# Mutating a minibinder against Drosophila CG30010

A phenylalanine on a helix of the target, the UPF0598 protein CG30010 from Drosophila melanogaster, lay at the heart of the binding site. Other phenylalanines surrounded it, forming a hydrophobic patch bordered by polar and charged side chains.

Target sequence: MLFLDDAKMKNFTSCFKEKDFLKFFFNRLRLNKTSRYESEFPYISLCGRERNFIRCDDTPVVFTEQLRKDDTEVLSYAHAGQVLTLPYEPHKLYMDPRNGRVYHPAAPQVGGIGLVRSKLAIELSQHFEFLAGEASPTHFQWNGERLELQNEWVNNTQRFPMNEDCK

Starting minibinder, 83 residues: SRKVRRLRRNLKELFSIIVAAKKQLSPAQLPEVYQFMHKFQFGGLDSPRKLRSFARKLRRAVSSFPLDEEVRKRLDEVFAKLQ

In silico complex, binder last:
Amino acid sequence: MLFLDDAKMKNFTSCFKEKDFLKFFFNRLRLNKTSRYESEFPYISLCGRERNFIRCDDTPVVFTEQLRKDDTEVLSYAHAGQVLTLPYEPHKLYMDPRNGRVYHPAAPQVGGIGLVRSKLAIELSQHFEFLAGEASPTHFQWNGERLELQNEWVNNTQRFPMNEDCK
Amino acid sequence: SRKVRRLRRNLKELFSIIVAAKKQLSPAQLPEVYQFMHKFQFGGLDSPRKLRSFARKLRRAVSSFPLDEEVRKRLDEVFAKLQ
């Protein structure tokens, strides 16, 4: 099969907003490691016996809200509230100096990285600290602590594949 | 097209009714509904023929669900629009 016309995903906003469906969908989303269409369709969705080749504008995981859960902070993605969350790791926030987009770790099976949506990124960016002359932030102010940002994880992601030797 | 948009709107309504009644479904049936929703969103259903074929498969699956009479009646009304 050279190409499946019905595998395109124009926006990563689901036409169904039911949170349990979103959980079902994200549990089946994977990096495309089939050696077919990888440049055009970085992701696949596994549904029954079918593989649907998927692309999106940036990352399929988009963090939409910061929440508290059992006295810890989490980031929620896909507008799914408490149903789709990952631990908040403020020291791993990454701002891409080329465009100012902010990223956070996500599940390895979908590339290990998620985009922080613009509204949330603006709120979080108020806490970034830039050392003099730096184009990228170096620290993040969190709960009275000055965290040193740790951005090396980005090199091992599909979005920024710069460290091939660390496989 | 207008016909594709109308068929997709009616299918979304079916899913809304089924999901609202999800407590009437067995643990095995709810994932089956989500598989249909996944196919609807990502399965490339871009023609009236594909959408009607999908609707027939959905109706067959739903016919086995233990849905009460009120839910069944609402579903039948929307399925009639997918002819």

The binder met this patch mainly through its second helix, with help from the first. Each step mutated the running best and was compared with it. All structures and binding effects here were computed, and none was measured in an experiment.

## Step 1: lysine in place of Val19, phenylalanine of Pro31, threonine of Gln35 and serine of Gln41

In the starting binder, Val19 rested on target Glu18, Pro31 grazed target Phe24, and Gln35 lay against target Cys47. Gln41 touched target Ser14 and Cys15, hydrogen-bonding to the serine.

Together, the mutations were predicted to diminish binding and were dropped. No reliable pose emerged, so the contacts could not explain the loss.

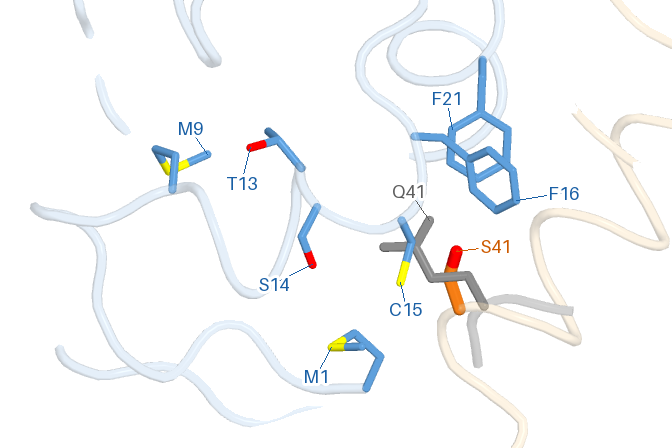
Serine (orange) in place of Gln41 (gray), with target residues including Ser14, Cys15 and Phe16 in blue. These views use one predicted model apiece and draw its polar contacts as dashes; only those that persist from model to model count as bonds in the text.

## Step 2: methionine in place of Phe42

Binder Phe42, at the end of the second helix, sat against target Met9 and Phe25.

With methionine there, computed binding went up, making this the running best. The new side chain touched target Asn52 and Ile54 instead. A flexible hydrophobic chain may have fitted this strand surface more comfortably than a rigid ring.

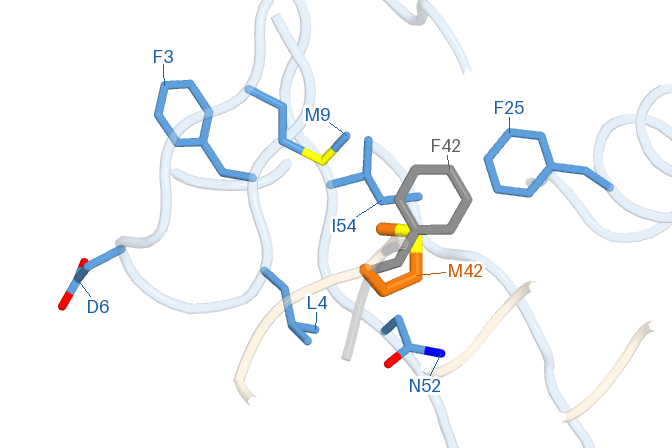
Methionine in place of Phe42, with target Met9, Phe25, Asn52 and Ile54.

## Step 3: glutamate in place of Pro31 and Gln35, aspartate of Glu32 and serine of Glu70

Binder Pro31 only brushed target Phe24, and Gln35 met target Cys47. Neither Glu32 nor Glu70, on the binder's fourth helix, had a lasting contact.

The set was predicted to boost binding and was carried forward. Glu31 and Glu35 both leaned on target Phe24, and Glu31 formed a salt bridge with target Arg28. Asp32 and Ser70 stayed unengaged, while binder His38 lost contact with target Asn52. The new charge pair was a plausible cause, though no mutation was tested alone.

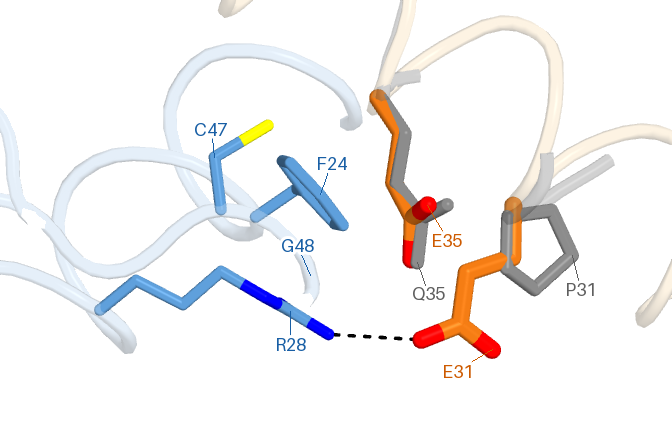
Glutamate in place of both Pro31 and Gln35, with target Phe24, Arg28 and Cys47.

## Step 4: tryptophan in place of Tyr34

Binder Tyr34, on the second helix, covered target Asp20, Phe21 and Phe24 and hydrogen-bonded to target Glu18.

The modelled interface improved slightly, and tryptophan was kept. It held the same partners, now lying against Glu18 without the hydrogen bond. Nonpolar coverage seemingly mattered more here than the tyrosine hydroxyl.

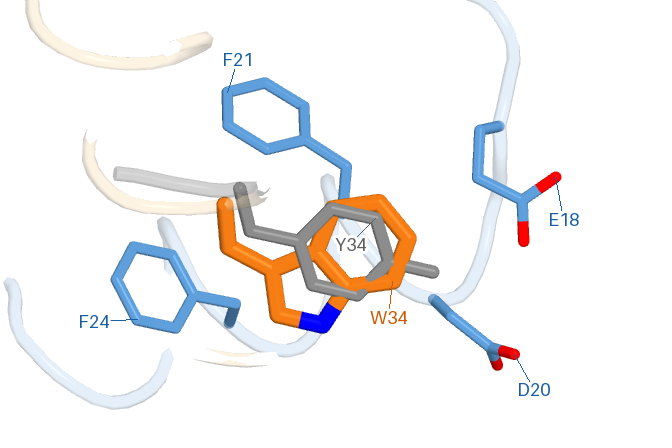
Tryptophan in place of Tyr34, with target Glu18, Asp20, Phe21 and Phe24.

## Step 5: asparagine in place of His38, isoleucine of Gln41, valine of Met42 and serine of Gly43

Binder His38 hydrogen-bonded to target Ser45 amid Phe21, Phe25, Cys47 and Asn52. Gln41 touched target Phe21, Met42 touched target Asn52, and the loop residue Gly43 had no steady partner.

Computed binding went down, and the set was discarded. Asn38 kept the hydrogen bond but otherwise touched only target Phe25. Ile41 spread over target Met9, Phe12, Cys15, Phe16 and Phe21, Val42 added target Met9 and Ile54, and Ser43 reached target Phe3. These gains perhaps failed to offset looser packing at position 38.

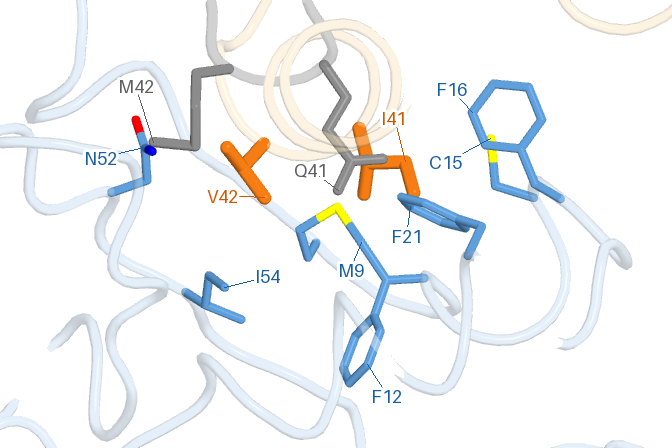
Isoleucine in place of Gln41 and valine in place of Met42, with target Met9, Phe16, Phe21 and Ile54.

## Step 6: leucine in place of Trp34

Binder Trp34 lay across target Glu18, Asp20, Phe21 and Phe24.

Leucine was predicted to be tolerated, with binding about unchanged, so the running best kept tryptophan. Leu34 retained all those partners except Glu18, which also lost its salt bridge to binder Lys22. An aromatic ring was apparently dispensable if a hydrophobic side chain still reached the target helix.

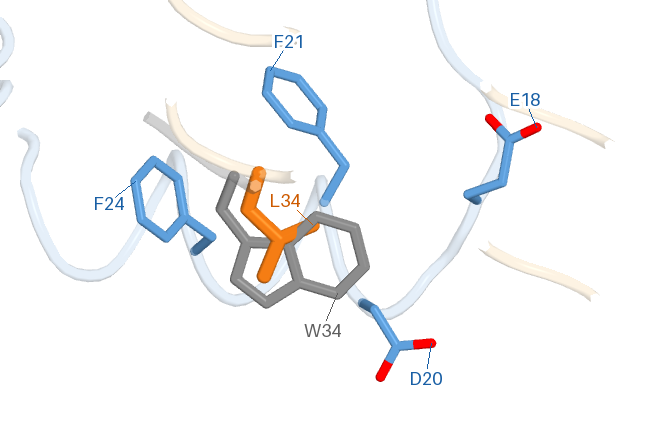
Leucine in place of Trp34, with target Glu18, Asp20, Phe21 and Phe24.

## Step 7: phenylalanine in place of Met42

In the running best, Met42 rested on target Asn52.

Restoring the original ring was predicted to be damaging, so methionine stayed. Phe42 touched target Phe3, Phe25, Asn52 and Ile54, but binder His38 and Gln41 both lost target Phe21. The ring may have won its contacts at its neighbours' expense.

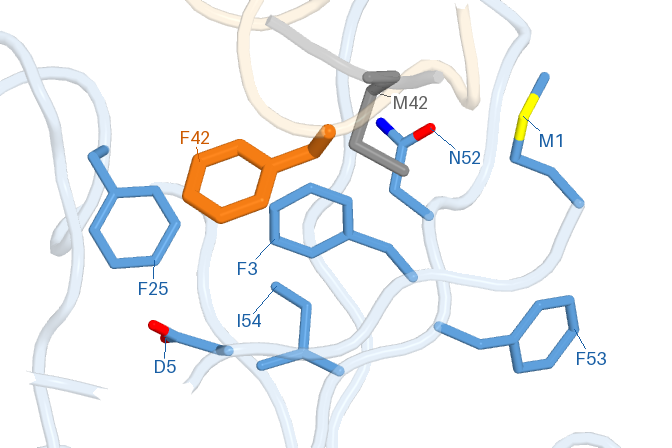
Phenylalanine in place of Met42, with target Phe3, Phe25, Asn52 and Ile54.

## Step 8: glutamine in place of His38

Binder His38 sat among target Phe21, Phe25, Cys47 and Asn52, with a hydrogen bond to target Ser45.

Computed binding went up slightly, and glutamine joined the running best. It hydrogen-bonded to both Ser45 and Asn52 while lying against target Phe21, Phe24, Phe25 and Cys47. Binder Lys39 also reached that cysteine. Glutamine's flexible stem and amide tip probably suited a spot where aromatic and polar surfaces met.

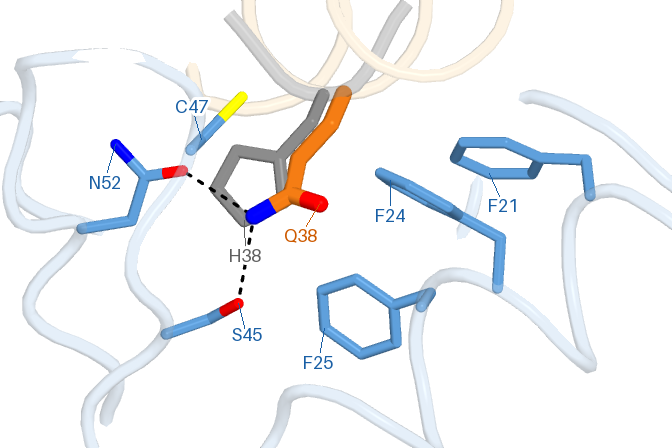
Glutamine in place of His38, with target Phe21, Phe25, Ser45 and Asn52.

## Step 9: valine in place of Glu31, aspartate of Trp34, asparagine of Gln38 and tryptophan of Gln41

Binder Glu31 paired with target Arg28, and Trp34 covered target Asp20, Phe21 and Phe24. Gln38 hydrogen-bonded to target Ser45 and Asn52, and Gln41 to target Ser14.

The modelled interface deteriorated sharply, and the set was rejected. The binder could not be placed with confidence. Aspartate beside an acidic residue and hydrophobic rings was one suspect, but the mutations' effects could not be separated.

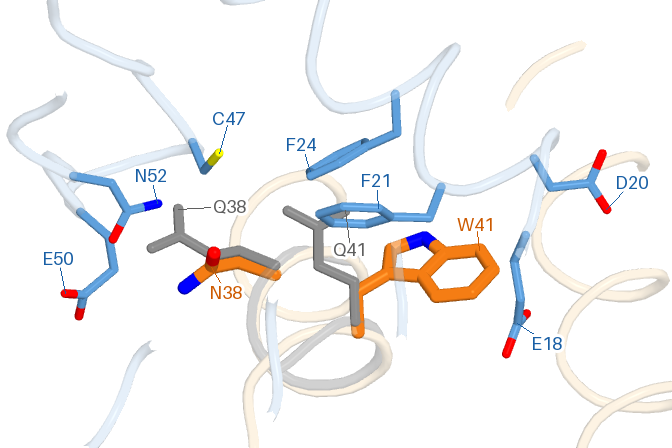
Tryptophan in place of Gln41 and asparagine in place of Gln38, with the old binder overlaid on the new pose and target Phe21, Phe24, Cys47 and Asn52.

## Step 10: leucine in place of Met37

Binder Met37, midway along the second helix, lay against target Phe16 and Phe21.

Leucine was predicted to diminish binding greatly and was not kept. It held only Phe21, and the pose shifted, separating binder Phe15 from target Phe16 and binder Trp34 from target Asp20. Although similarly hydrophobic, the shorter, branched leucine probably could not span both rings.

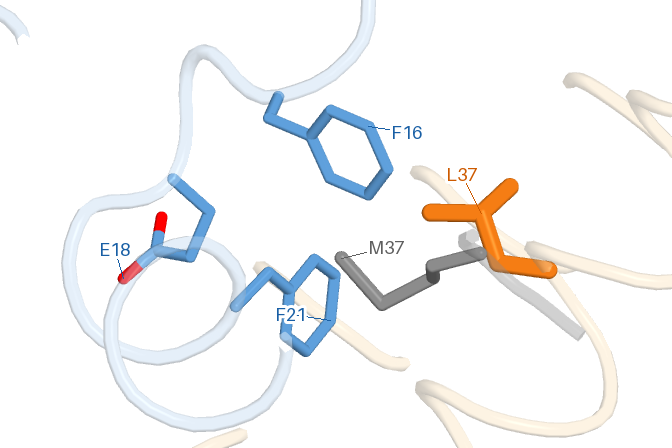
Leucine in place of Met37, with target Phe16, Glu18 and Phe21.

## Step 11: phenylalanine in place of Met42, alongside Gln38

With Gln38 now in the binder, Met42 touched target Asn52 and Ile54.

Computed binding went down, leaving the running best unchanged. The ring added target Met9, Phe12 and Phe25. Gln38 gained a hydrogen bond to the backbone of target Leu46, but lost its bond to Asn52 and its contact with Phe25. Again, the ring seemed to disturb a neighbour.

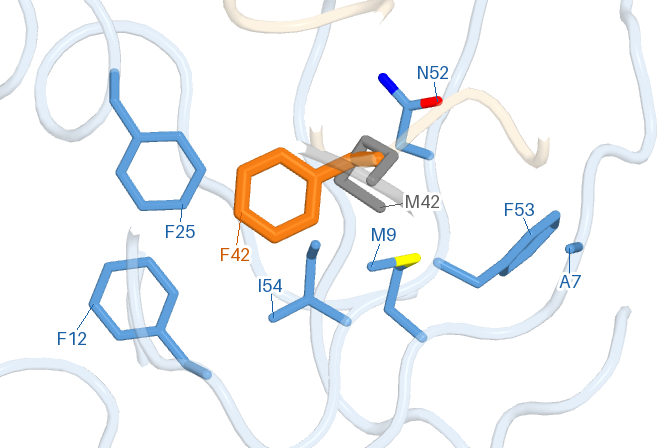
Phenylalanine in place of Met42, with target Met9, Phe12, Phe25 and Asn52.

## Step 12: valine in place of Trp34

Binder Trp34 covered Asp20, Phe21 and Phe24 on the target helix.

Valine was predicted to be severely damaging and was dropped. There was no dependable pose to inspect. Since leucine had been tolerated, valine was possibly too short, or its branching near the backbone too unfavourable for a helix.

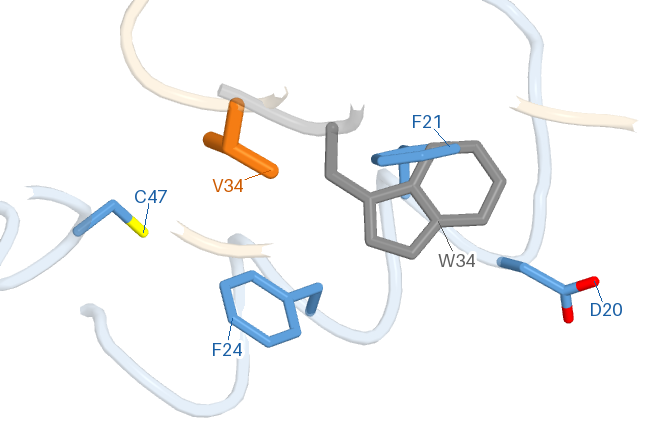
Valine in place of Trp34, with target Asp20, Phe21 and Phe24.

## Step 13: glutamate in place of Asp32, tyrosine of Trp34, alanine of Lys39 and phenylalanine of Met42

Binder Asp32 had no regular partner, while Trp34 covered the target helix. Lys39 touched target Cys47, and Met42 touched target Asn52 and Ile54.

The modelled interface deteriorated, and none of the mutations was retained. Tyr34 kept tryptophan's contacts, Glu32 remained free, and Ala39 scarcely reached Cys47. Phe42 spread to target Leu4, Asp5, Asp6 and Phe25 and made backbone hydrogen bonds, but binder Gln41 lost target Cys15 and Phe21. The result matched earlier ones for Phe42 without isolating it.

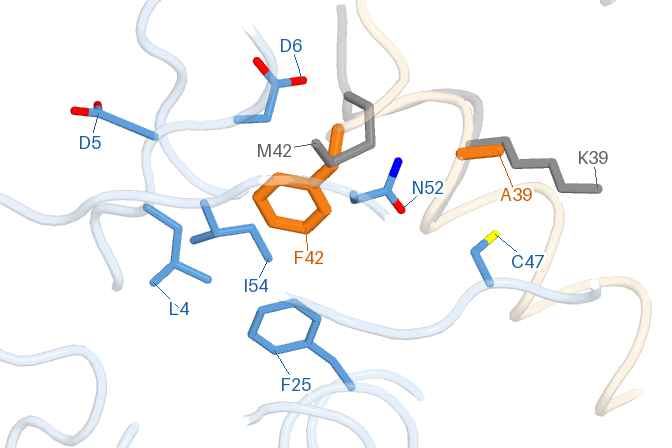
Phenylalanine in place of Met42 and alanine in place of Lys39, with target Asp6, Phe25, Cys47 and Asn52.

## Step 14: isoleucine in place of Glu35 and Gln41, asparagine of Gln38 and methionine of Phe40

Binder Glu35 touched target Phe24 and Cys47, and Phe40 touched target Phe16. The two glutamines supplied hydrogen bonds to target Ser14, Ser45 and Asn52.

Computed binding went down steeply, and the running best stood. In a shifted pose, Ile35 met target Cys47 and Gly48, Ile41 met target Phe16, and Met40 found no stable partner. Asn38 kept only target Cys47 and Asn52. Binder Phe15 and Met37 both lost target Phe16, suggesting a poorer fit across the aromatic patch.

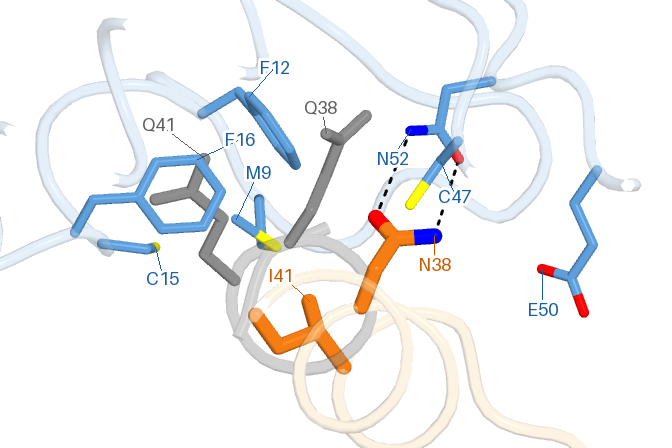
Asparagine in place of Gln38 and isoleucine in place of Gln41, with target Phe16, Cys47 and Asn52.

## Step 15: tryptophan in place of Gln38

Binder Gln38 nestled against the target's phenylalanines while hydrogen-bonding to target Ser45 and Asn52.

The mutation was predicted to be highly damaging and was rejected. Trp38 reached further, to target Phe12 and Ile54, but made neither hydrogen bond, and binder Lys39, Gln41 and Met42 each lost a previous partner. Its bulk probably crowded a site better served by a compact polar group.

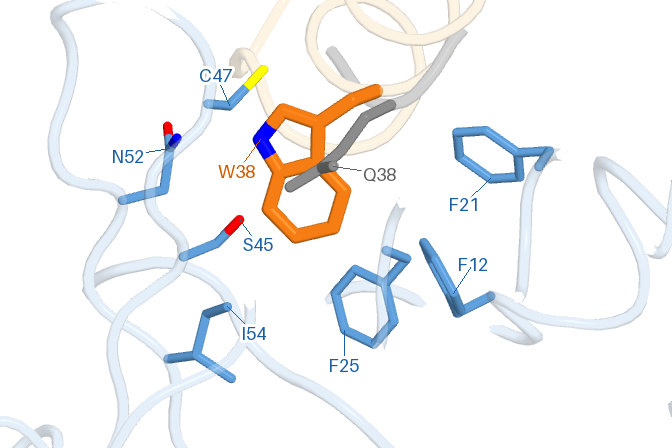
Tryptophan in place of Gln38, with target Phe12, Ser45, Asn52 and Ile54.

## Step 16: arginine in place of Met42

Binder Met42 lay on the target strand at Asn52 and Ile54.

Arginine was predicted to diminish binding markedly, so methionine remained. Arg42 left Ile54, formed a salt bridge with target Glu50 and hydrogen-bonded to Asn52. The pose shifted, breaking the salt bridge from binder Lys22 to target Asp20 and parting binder Phe15 from target Phe16. Satisfying the new charge may have pulled the binder out of position.

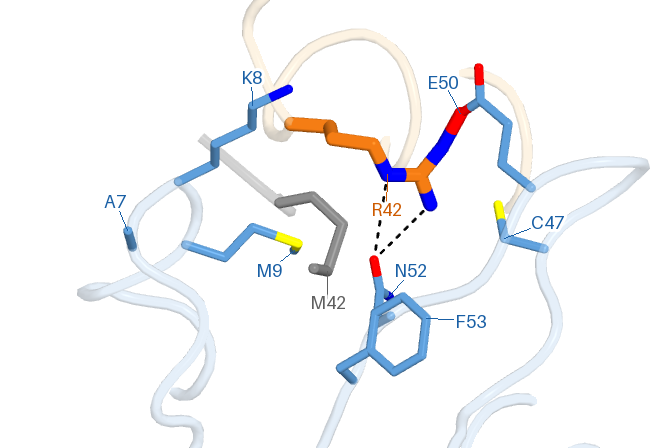
Arginine in place of Met42, with target Met9, Cys47, Glu50 and Asn52.

## The final design

The best design overall came from step 8 and was predicted to bind far better than the start. It carried the new residues Glu31, Asp32, Trp34, Glu35, Gln38, Met42 and Ser70.

Final sequence: SRKVRRLRRNLKELFSIIVAAKKQLSPAQLEDVWEFMQKFQMGGLDSPRKLRSFARKLRRAVSSFPLDESVRKRLDEVFAKLQ

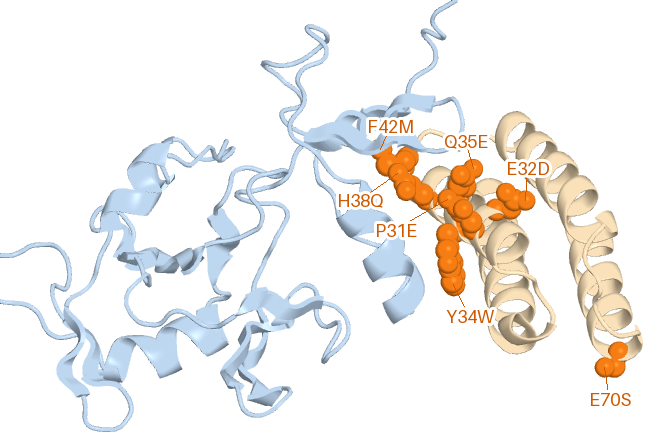
The final complex, with the target pale blue, the binder pale orange and the mutated side chains as orange spheres.

## What this target wants from a binder

The predictions favored a helix that covered the target's phenylalanines through binder positions 34, 37 and 38, with 42 on the adjoining strand. Position 34 needed hydrophobic reach, which tryptophan or leucine supplied. Methionine suited 37, spanning target Phe16 and Phe21, and also 42, beside target Asn52 and Ile54. At 38, glutamine was slightly preferred to histidine, hydrogen-bonding to target Ser45 and Asn52.

Around this core, the confidently modelled final interface placed binder Phe15 and Phe40 on target Phe16 and bonded Gln41 to target Ser14. Binder Lys22 and Glu31 paired with target Asp20 and Arg28, respectively. None of these supporting positions was tested alone.

The predictions disfavored valine at 34, leucine at 37, tryptophan at 38, and phenylalanine or arginine at 42. Extra contacts at one position repeatedly failed to pay off when they came with a shifted pose or a loss of contacts at the core.